Mutating a minibinder against a Paracoccus thermonuclease family protein

The target was a thermonuclease family protein from Paracoccus.

Target sequence: MSGGWVKTVVMMTGLALAVTGCRAPVGVDPAEIQVVDGDTIRWQGQRIRLQGLDTPELFSPQCPAELAAARAARDALRGRLAAAQRAELRIAPELDRYGRGLARLALDGEDVARAMIRVGHARPYDGGARPGWCG

Starting binder sequence: IIIIILILLINIIKDYIKFEKLNKKINKIEDKAEEKFEEYAKSPDADDPKAMEKWIKESKKFSKKKDKLSKEQYKLFKRIERNQKLIIILLLLA

Co-folded model of the target and the binder:
């Protein structure tokens, strides 16, 4: 299975989206989702950035406080996936500025971005500058 | 018009091949970073400040390599997107 098929779908659908303009959510088994960090998952060999939230960085932390918070956010997302009965991905028609696929994730009908923000593991994010986590 | 569309399609294919080569390189870096993180996170001293600072330092090396390739990959994505839009425009004019 190609590790880049989500990115390929995003690139190829640029032409199709000029015609249709929408995308249906994809139902997935929560057990098939692997958590990379608090705002990044792996599904079908593809890393996907979750939209709507920013979590502390696990793979580029700037301080021990950020690393500790990043580990907590990753564990929180893992816990939510382990408890979920169903998951839906809405894959966006674009890549982020780092070339990752983008998606919204809902677990048992609740948006993960909203849930993670509510419990304090994430900040709302809609693009733009991100405040640090050190301080 | 048809010749221009064919040129754009050829350029998209060439850029897609480069994009996938970069994608494989980035995935290898990310896979190695995840492996090293798990080694750190499994250690009994993962909460020790020295161990945390060691991971922070090591993670910067992976992040640097990845960011360089990701910037190149994003440039290719934007060029593919532009060429796709040009094809759409030319088809609408025909």
């Amino acid at each position: 299975m190609s590790g880049g098929w989500v990115k390929t779908v995003v690139m190829m659908t640029g032409l199709a989206l000029a015609v249709t303009g929408c995308r249906a959510p994809v139902g997935v088994d929560p057990a098939e989702i692997q958590v990379v960090d608090g705002d990044t998952i792996r599904w079908q060999g593809q890393r996907i950035r979750l939209q709507g939230l920013d979590t502390p960085e696990l793979f580029s932390p700037q301080c021990p406080a950020e690393l500790a918070a990043a580990r907590a956010a990753r564990d929180a997302l893992r816990g939510r996936l382990a408890a979920a009965q169903r998951a839906e991905l809405r894959i966006a028609p674009e890549l982020d500025r780092y070339g990752r696929g983008l998606a919204r994730l809902a677990l048992d009908g609740e948006d993960v971005a909203r849930a993670m923000i509510r419990v304090g593991h994430a900040r709302p994010y809609d693009g733009g500058a991100r405040p640090g986590w050190c301080g | 018009i048809i010749i221009i569309i064919l040129i754009l399609l050829i350029n998209i294919i060439k850029d897609y091949i480069k994009f996938e080569k970069l994608n494989k390189k980035i995935n290898k870096i990310e896979d190695k970073a995840e492996e090293k993180f798990e080694e750190y996170a499994k250690s009994p001293d993962a909460d020790d400040p020295k161990a945390m600072e060691k991971w922070i330092k090591e993670s910067k090396k992976f992040s640097k390599k990845k960011d360089k390739l990701s910037k190149e990959q994003y440039k290719l994505f934007k060029r593919i997107e532009r060429n796709q839009k040009l094809i759409i425009i030319l088809l609408l004019l025909a």

Every structure here, and every gain, loss or preservation of binding, was computed rather than measured.

The first step, A33K with E53V, was disfavored by the calculation. On the binder's first helix, lysine 33 packed against target F59, which alanine had only grazed. On its second helix, valine 53 lost most of the glutamate's packing on target P64. Binder Y16 and E20 also lost contacts with target T8. The starting design remained the template.

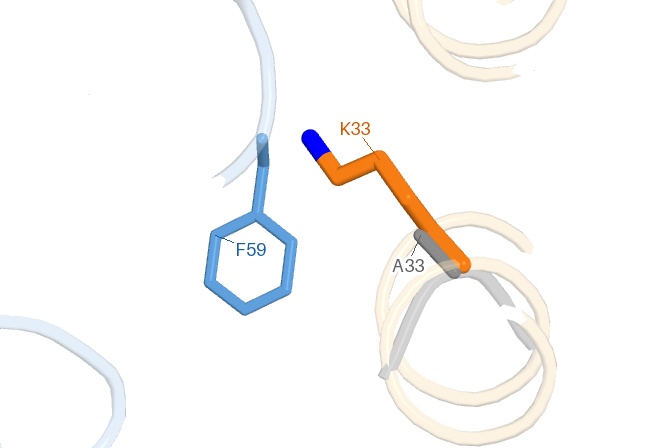
A33K beside target F59, with the old side chain in gray, the new one in orange and target residues in blue. Dashes in these pictures mark polar contacts in a single prediction; the discussion ignores those that don't recur across predictions.

F77L with I88V left the prediction about the same. Both shrank hydrophobic side chains on the second helix. Leucine 77 kept target M11 and L95 but lost V10, while valine 88 scarcely reached target L15. Smaller nonpolar residues seemed tolerable here, but neither was kept.

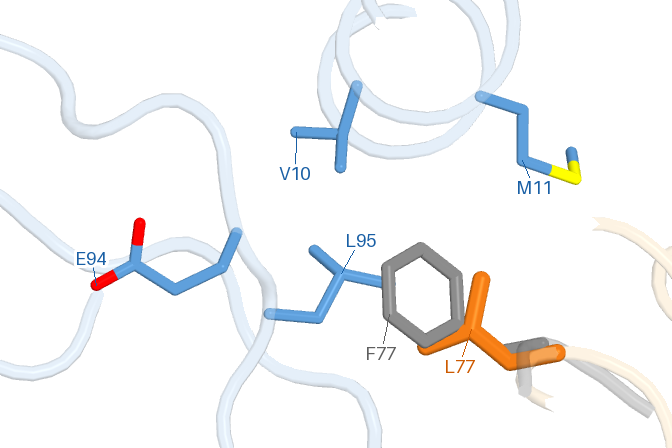
F77L with target V10, M11, E94 and L95.

Next came E30Y with F37M, a first-helix pair that the calculation favored. Tyrosine 30 gave up a salt bridge to target R47 but packed against that arginine and target V36 and F59. An aromatic ring plausibly suited this patch of nonpolar side chains and arginine's flat face. Methionine 37 kept target L58 and R71, exchanging F59 and R74 for L67. The binder shifted, loosening contacts with target K7, T8 and M11, while its N23 gained hydrogen bonds to target Q46 and R47. The mutations shared the credit, and both entered the template.

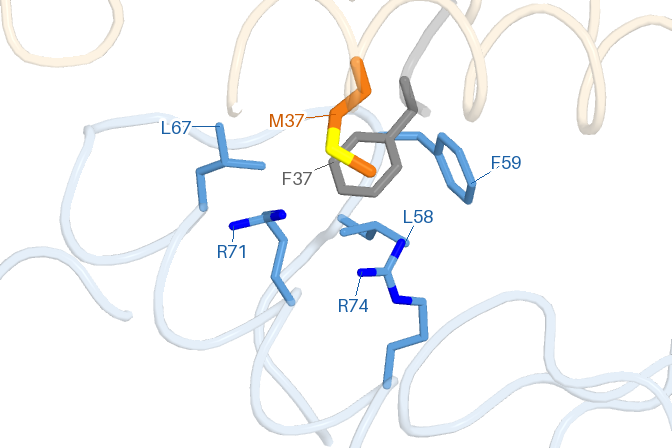
F37M among target L58, F59, L67, R71 and R74.

The calculation disfavored I13L, S59G and Y74D together. Binder position 13 made no lasting contact either way, and position 59 stayed at the edge of the interface, although glycine tends to destabilize helices. Aspartate 74 replaced packing on target loop residues D96 and R97 with a salt bridge to R97. The binder moved and its N23 lost the new hydrogen bonds, so the template was retained.

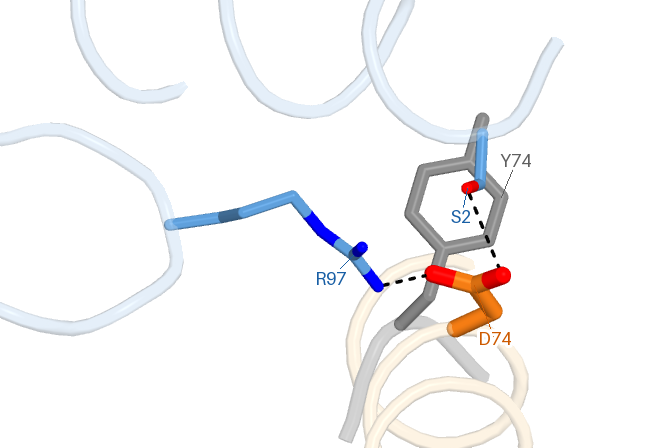
Y74D with target S2 and R97, the old binder overlaid on the new pose.

S70A with Q84E, both on the second helix, was neither favored nor disfavored. Alanine 70 still packed on target Y98 but lacked the serine's hydrogen bond to its backbone, suggesting that this bond was dispensable. Neither residue at binder position 84 held a contact. The template stayed as it was.

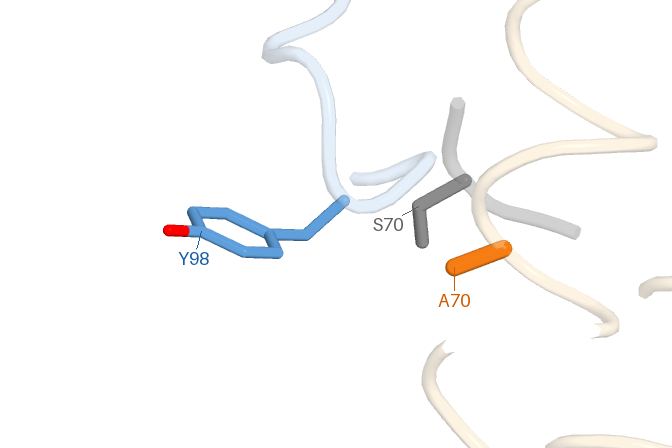
S70A next to target Y98.

The combination I26L, Y74V and E81Q was favored by the calculation. Leucine 26 packed on target R47 as isoleucine had, valine 74 kept target R97 while releasing D96, and glutamine 81 brushed target P93, where glutamate had made no stable contact. These modest changes did not clearly explain the gain. All three mutations were carried forward.

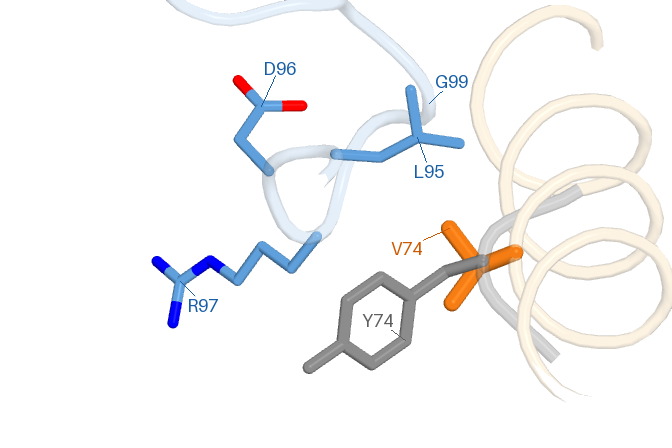
Y74V near target L95, D96, R97 and G99.

E20K with S70F was strongly disfavored. Binder position 20 had no persistent contact before or after, though lysine added positive charge to a binder facing many arginines. Phenylalanine 70 packed on target Y98 without the backbone hydrogen bond. Since alanine had lost that bond harmlessly, bulk was the likelier problem at this position. The binder shifted and its F77 left target E94. Neither mutation was kept.

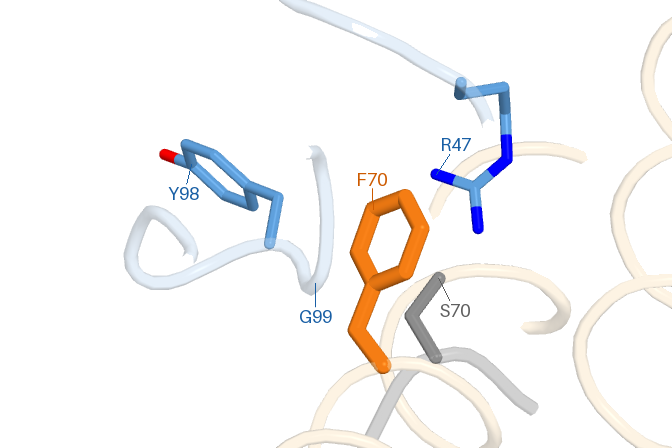
S70F with target R47, Y98 and G99.

The calculation also weighed heavily against Y16P, N27Y and F77D. Proline 16 lost the packing on target M11 and probably disturbed the first helix. Tyrosine 27 exchanged asparagine's hydrogen bonds to target R42 and the G45 backbone for one to the R47 backbone, and packed on R42, Q46 and R47. Aspartate 77 lost the ring's contacts with target E94 and L95, a poor setting for a negative charge. The binder moved, and with several plausible causes for the decline, the template stood.

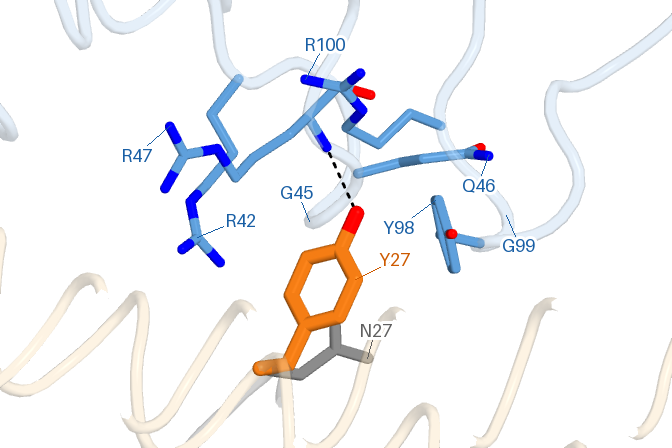
N27Y with target R42, G45, Q46, R47, Y98, G99 and R100, the old binder overlaid on the new pose.

F19H with Y30H was disfavored and set aside. Histidine 19 only skimmed target Q46 and L95, whereas phenylalanine had packed on L95. Histidine 30 kept target V36 and R47 but no longer reached F59, and binder L26 lost target R47. The smaller, more polar rings probably covered these surfaces less well.

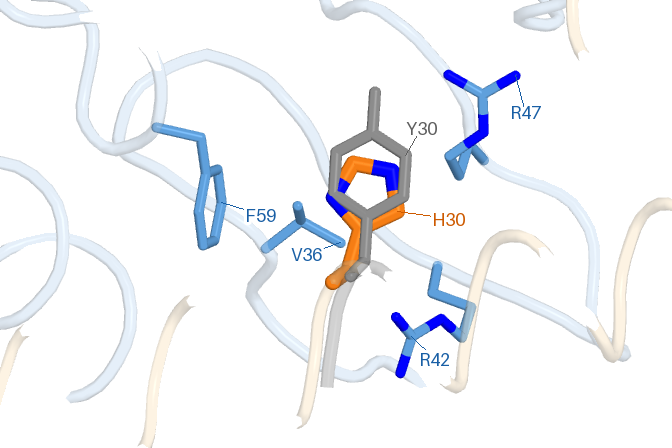
Y30H among target V36, R42, R47 and F59.

A step combining F19S, N27E and F62Y was sharply disfavored by the calculation. Serine 19 lost target L95 entirely, again suggesting a need for nonpolar bulk. Glutamate 27 formed a salt bridge with target R42 but gave up the hydrogen bond to the G45 backbone. On the second helix, tyrosine 62 lost phenylalanine's packing on target F59. The new charge pair apparently could not offset these losses, and the template was unchanged.

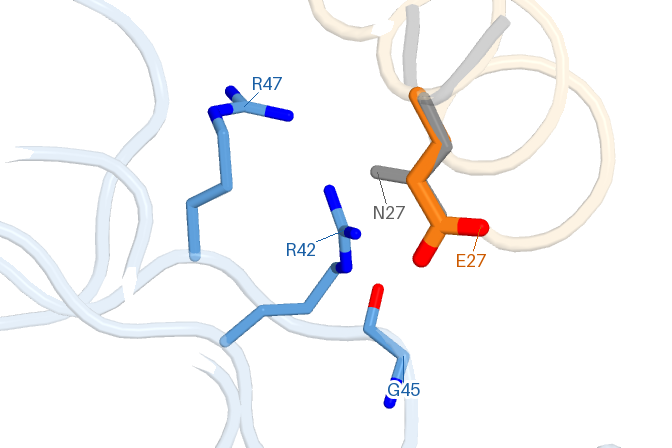
N27E beside target R42, G45 and R47.

S70E, F77K and L92I, all on the second helix, were strongly disfavored as a group. Glutamate 70 abandoned target Y98 for a salt bridge with R47. Lysine 77 kept target L95 but lost E94, and its charge may have suited that site less than a nonpolar ring. Binder position 92 stayed clear of the target. The pose changed, taking binder F19 off target L95, and these mutations were dropped.

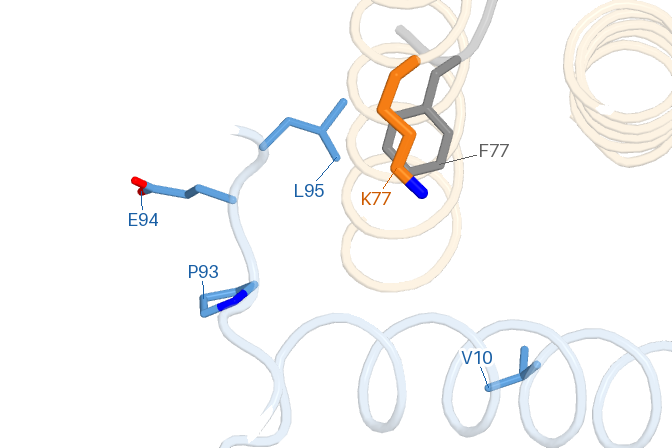
F77K with target V10, P93, E94 and L95.

For E38K with S59D, the calculation was again strongly unfavorable. Glutamate 38, on the first helix, had formed salt bridges with R71 and R74 on a target helix. Lysine held no contact and was presumably repelled by them. Aspartate 59, like serine, only grazed target F59 and S60. Binder L26 and Y30 also lost packing, and the template was retained.

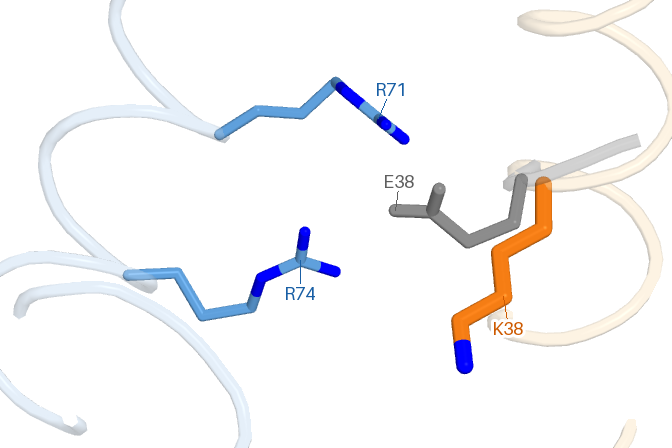
E38K with target R71 and R74.

L26F, N27Q and V74M were disfavored by a wide margin. Phenylalanine 26 lost leucine's packing on target R47. Glutamine 27 still hydrogen-bonded to target R42 but lost the G45 backbone, as tyrosine and glutamate had, hinting that asparagine's short amide fitted best. Methionine 74 kept target R97. The binder shifted and its Y30 left target V36 and F59. None of these mutations was adopted.

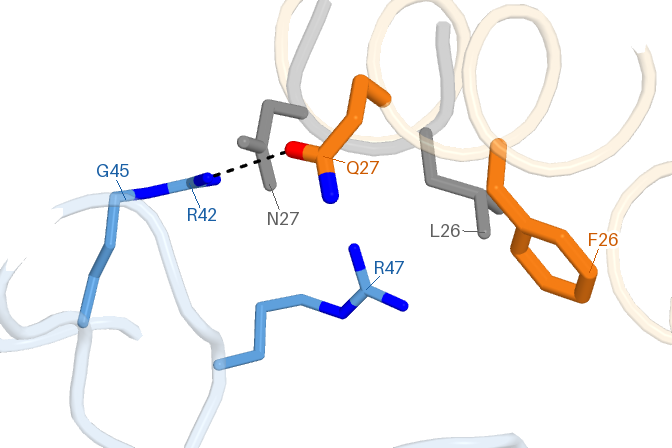
N27Q and L26F with target R42, G45 and R47.

The calculation disfavored E34Q with S70T, leaving the template in place. Glutamine 34, on the first helix, still packed on target F59 but, being neutral, lost the salt bridges to target R74 and R78. Threonine 70 packed on target Y98 without the backbone hydrogen bond. The missing charge was a likely cost, although threonine's branching may also have mattered.

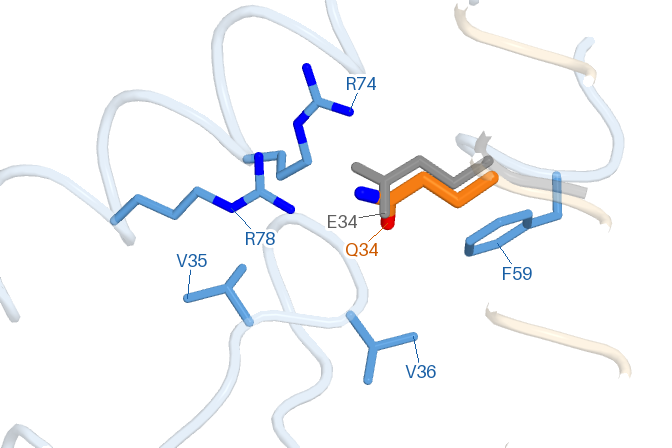
E34Q among target V35, V36, F59, R74 and R78.

L26N, E34D and D47L were likewise disfavored and not kept. Asparagine 26 made only glancing contact with target R47. Aspartate 34 retained target F59 and the salt bridge to R74 but missed R78, suggesting that length mattered as well as charge. Leucine 47, in the loop between the binder's helices, gained packing on target P64, evidently too little to compensate.

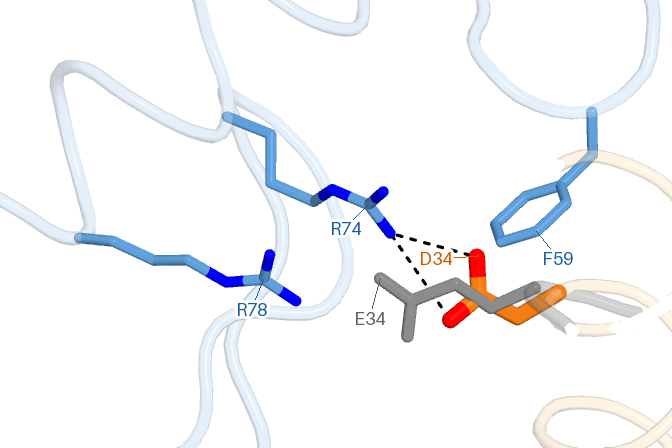
E34D with target F59, R74 and R78.

E38M with F77Y was heavily disfavored by the calculation. Tyrosine 77 kept target E94 and L95, added W5 and P93, and hydrogen-bonded to the P93 backbone. Methionine 38, however, lost the salt bridges to target R71 and R74, and nearby binder M37 and A41 also released R71. As with lysine, losing the acid at position 38 probably dominated, so tyrosine's own effect remained unknown.

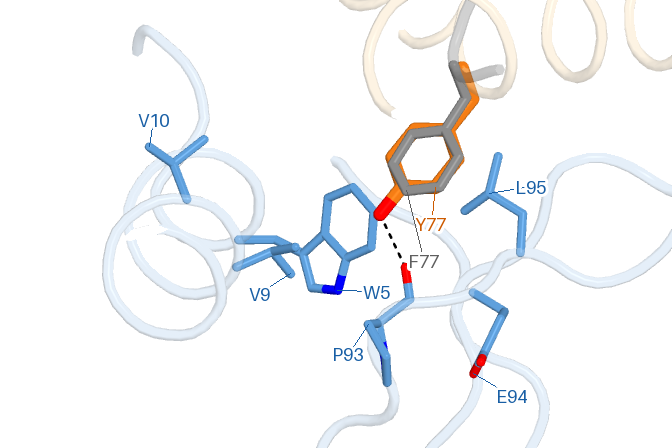
F77Y with target W5, V9, V10, P93, E94 and L95.

The best design was therefore the template carrying I26L, E30Y, F37M, Y74V and E81Q. The calculation favored it greatly over the start and modelled its interface with confidence.

Final binder sequence: IIIIILILLINIIKDYIKFEKLNKKLNKIYDKAEEKMEEYAKSPDADDPKAMEKWIKESKKFSKKKDKLSKEQVKLFKRIQRNQKLIIILLLLA

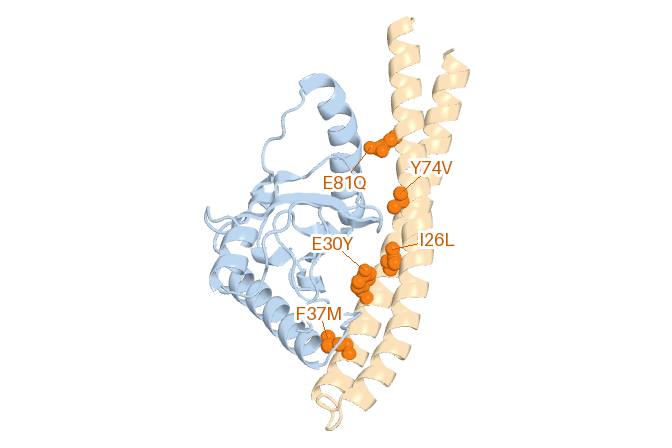
The final complex, with the target in pale blue, the binder in pale orange and side chains that differ from the start as orange spheres.

The predictions favored a binder that met this target's arginines with well-placed acids and covered the nonpolar surfaces beside them, although no mutation was tested alone. On the binder's first helix, this meant glutamates at 34 and 38 facing target R71, R74 and R78, tyrosine at 30 over target V36, R47 and F59, and methionine at 37 against target L58 and L67. It also meant an aliphatic residue at 26 on target R47, and asparagine at 27 linking target R42 and the G45 backbone. Along the target loop from E94 to Y98, the predictions favored hydrophobic residues at binder positions 19 and 77, valine at 74, and serine or alanine at 70.

The changes to avoid, by the same predictions, were removing the acid at binder position 34 or 38, shortening it at 34, enlarging 27 or 70, making 19 polar or 77 charged, and putting proline or glycine into the helices. New salt bridges did not rescue designs that gave up packing elsewhere.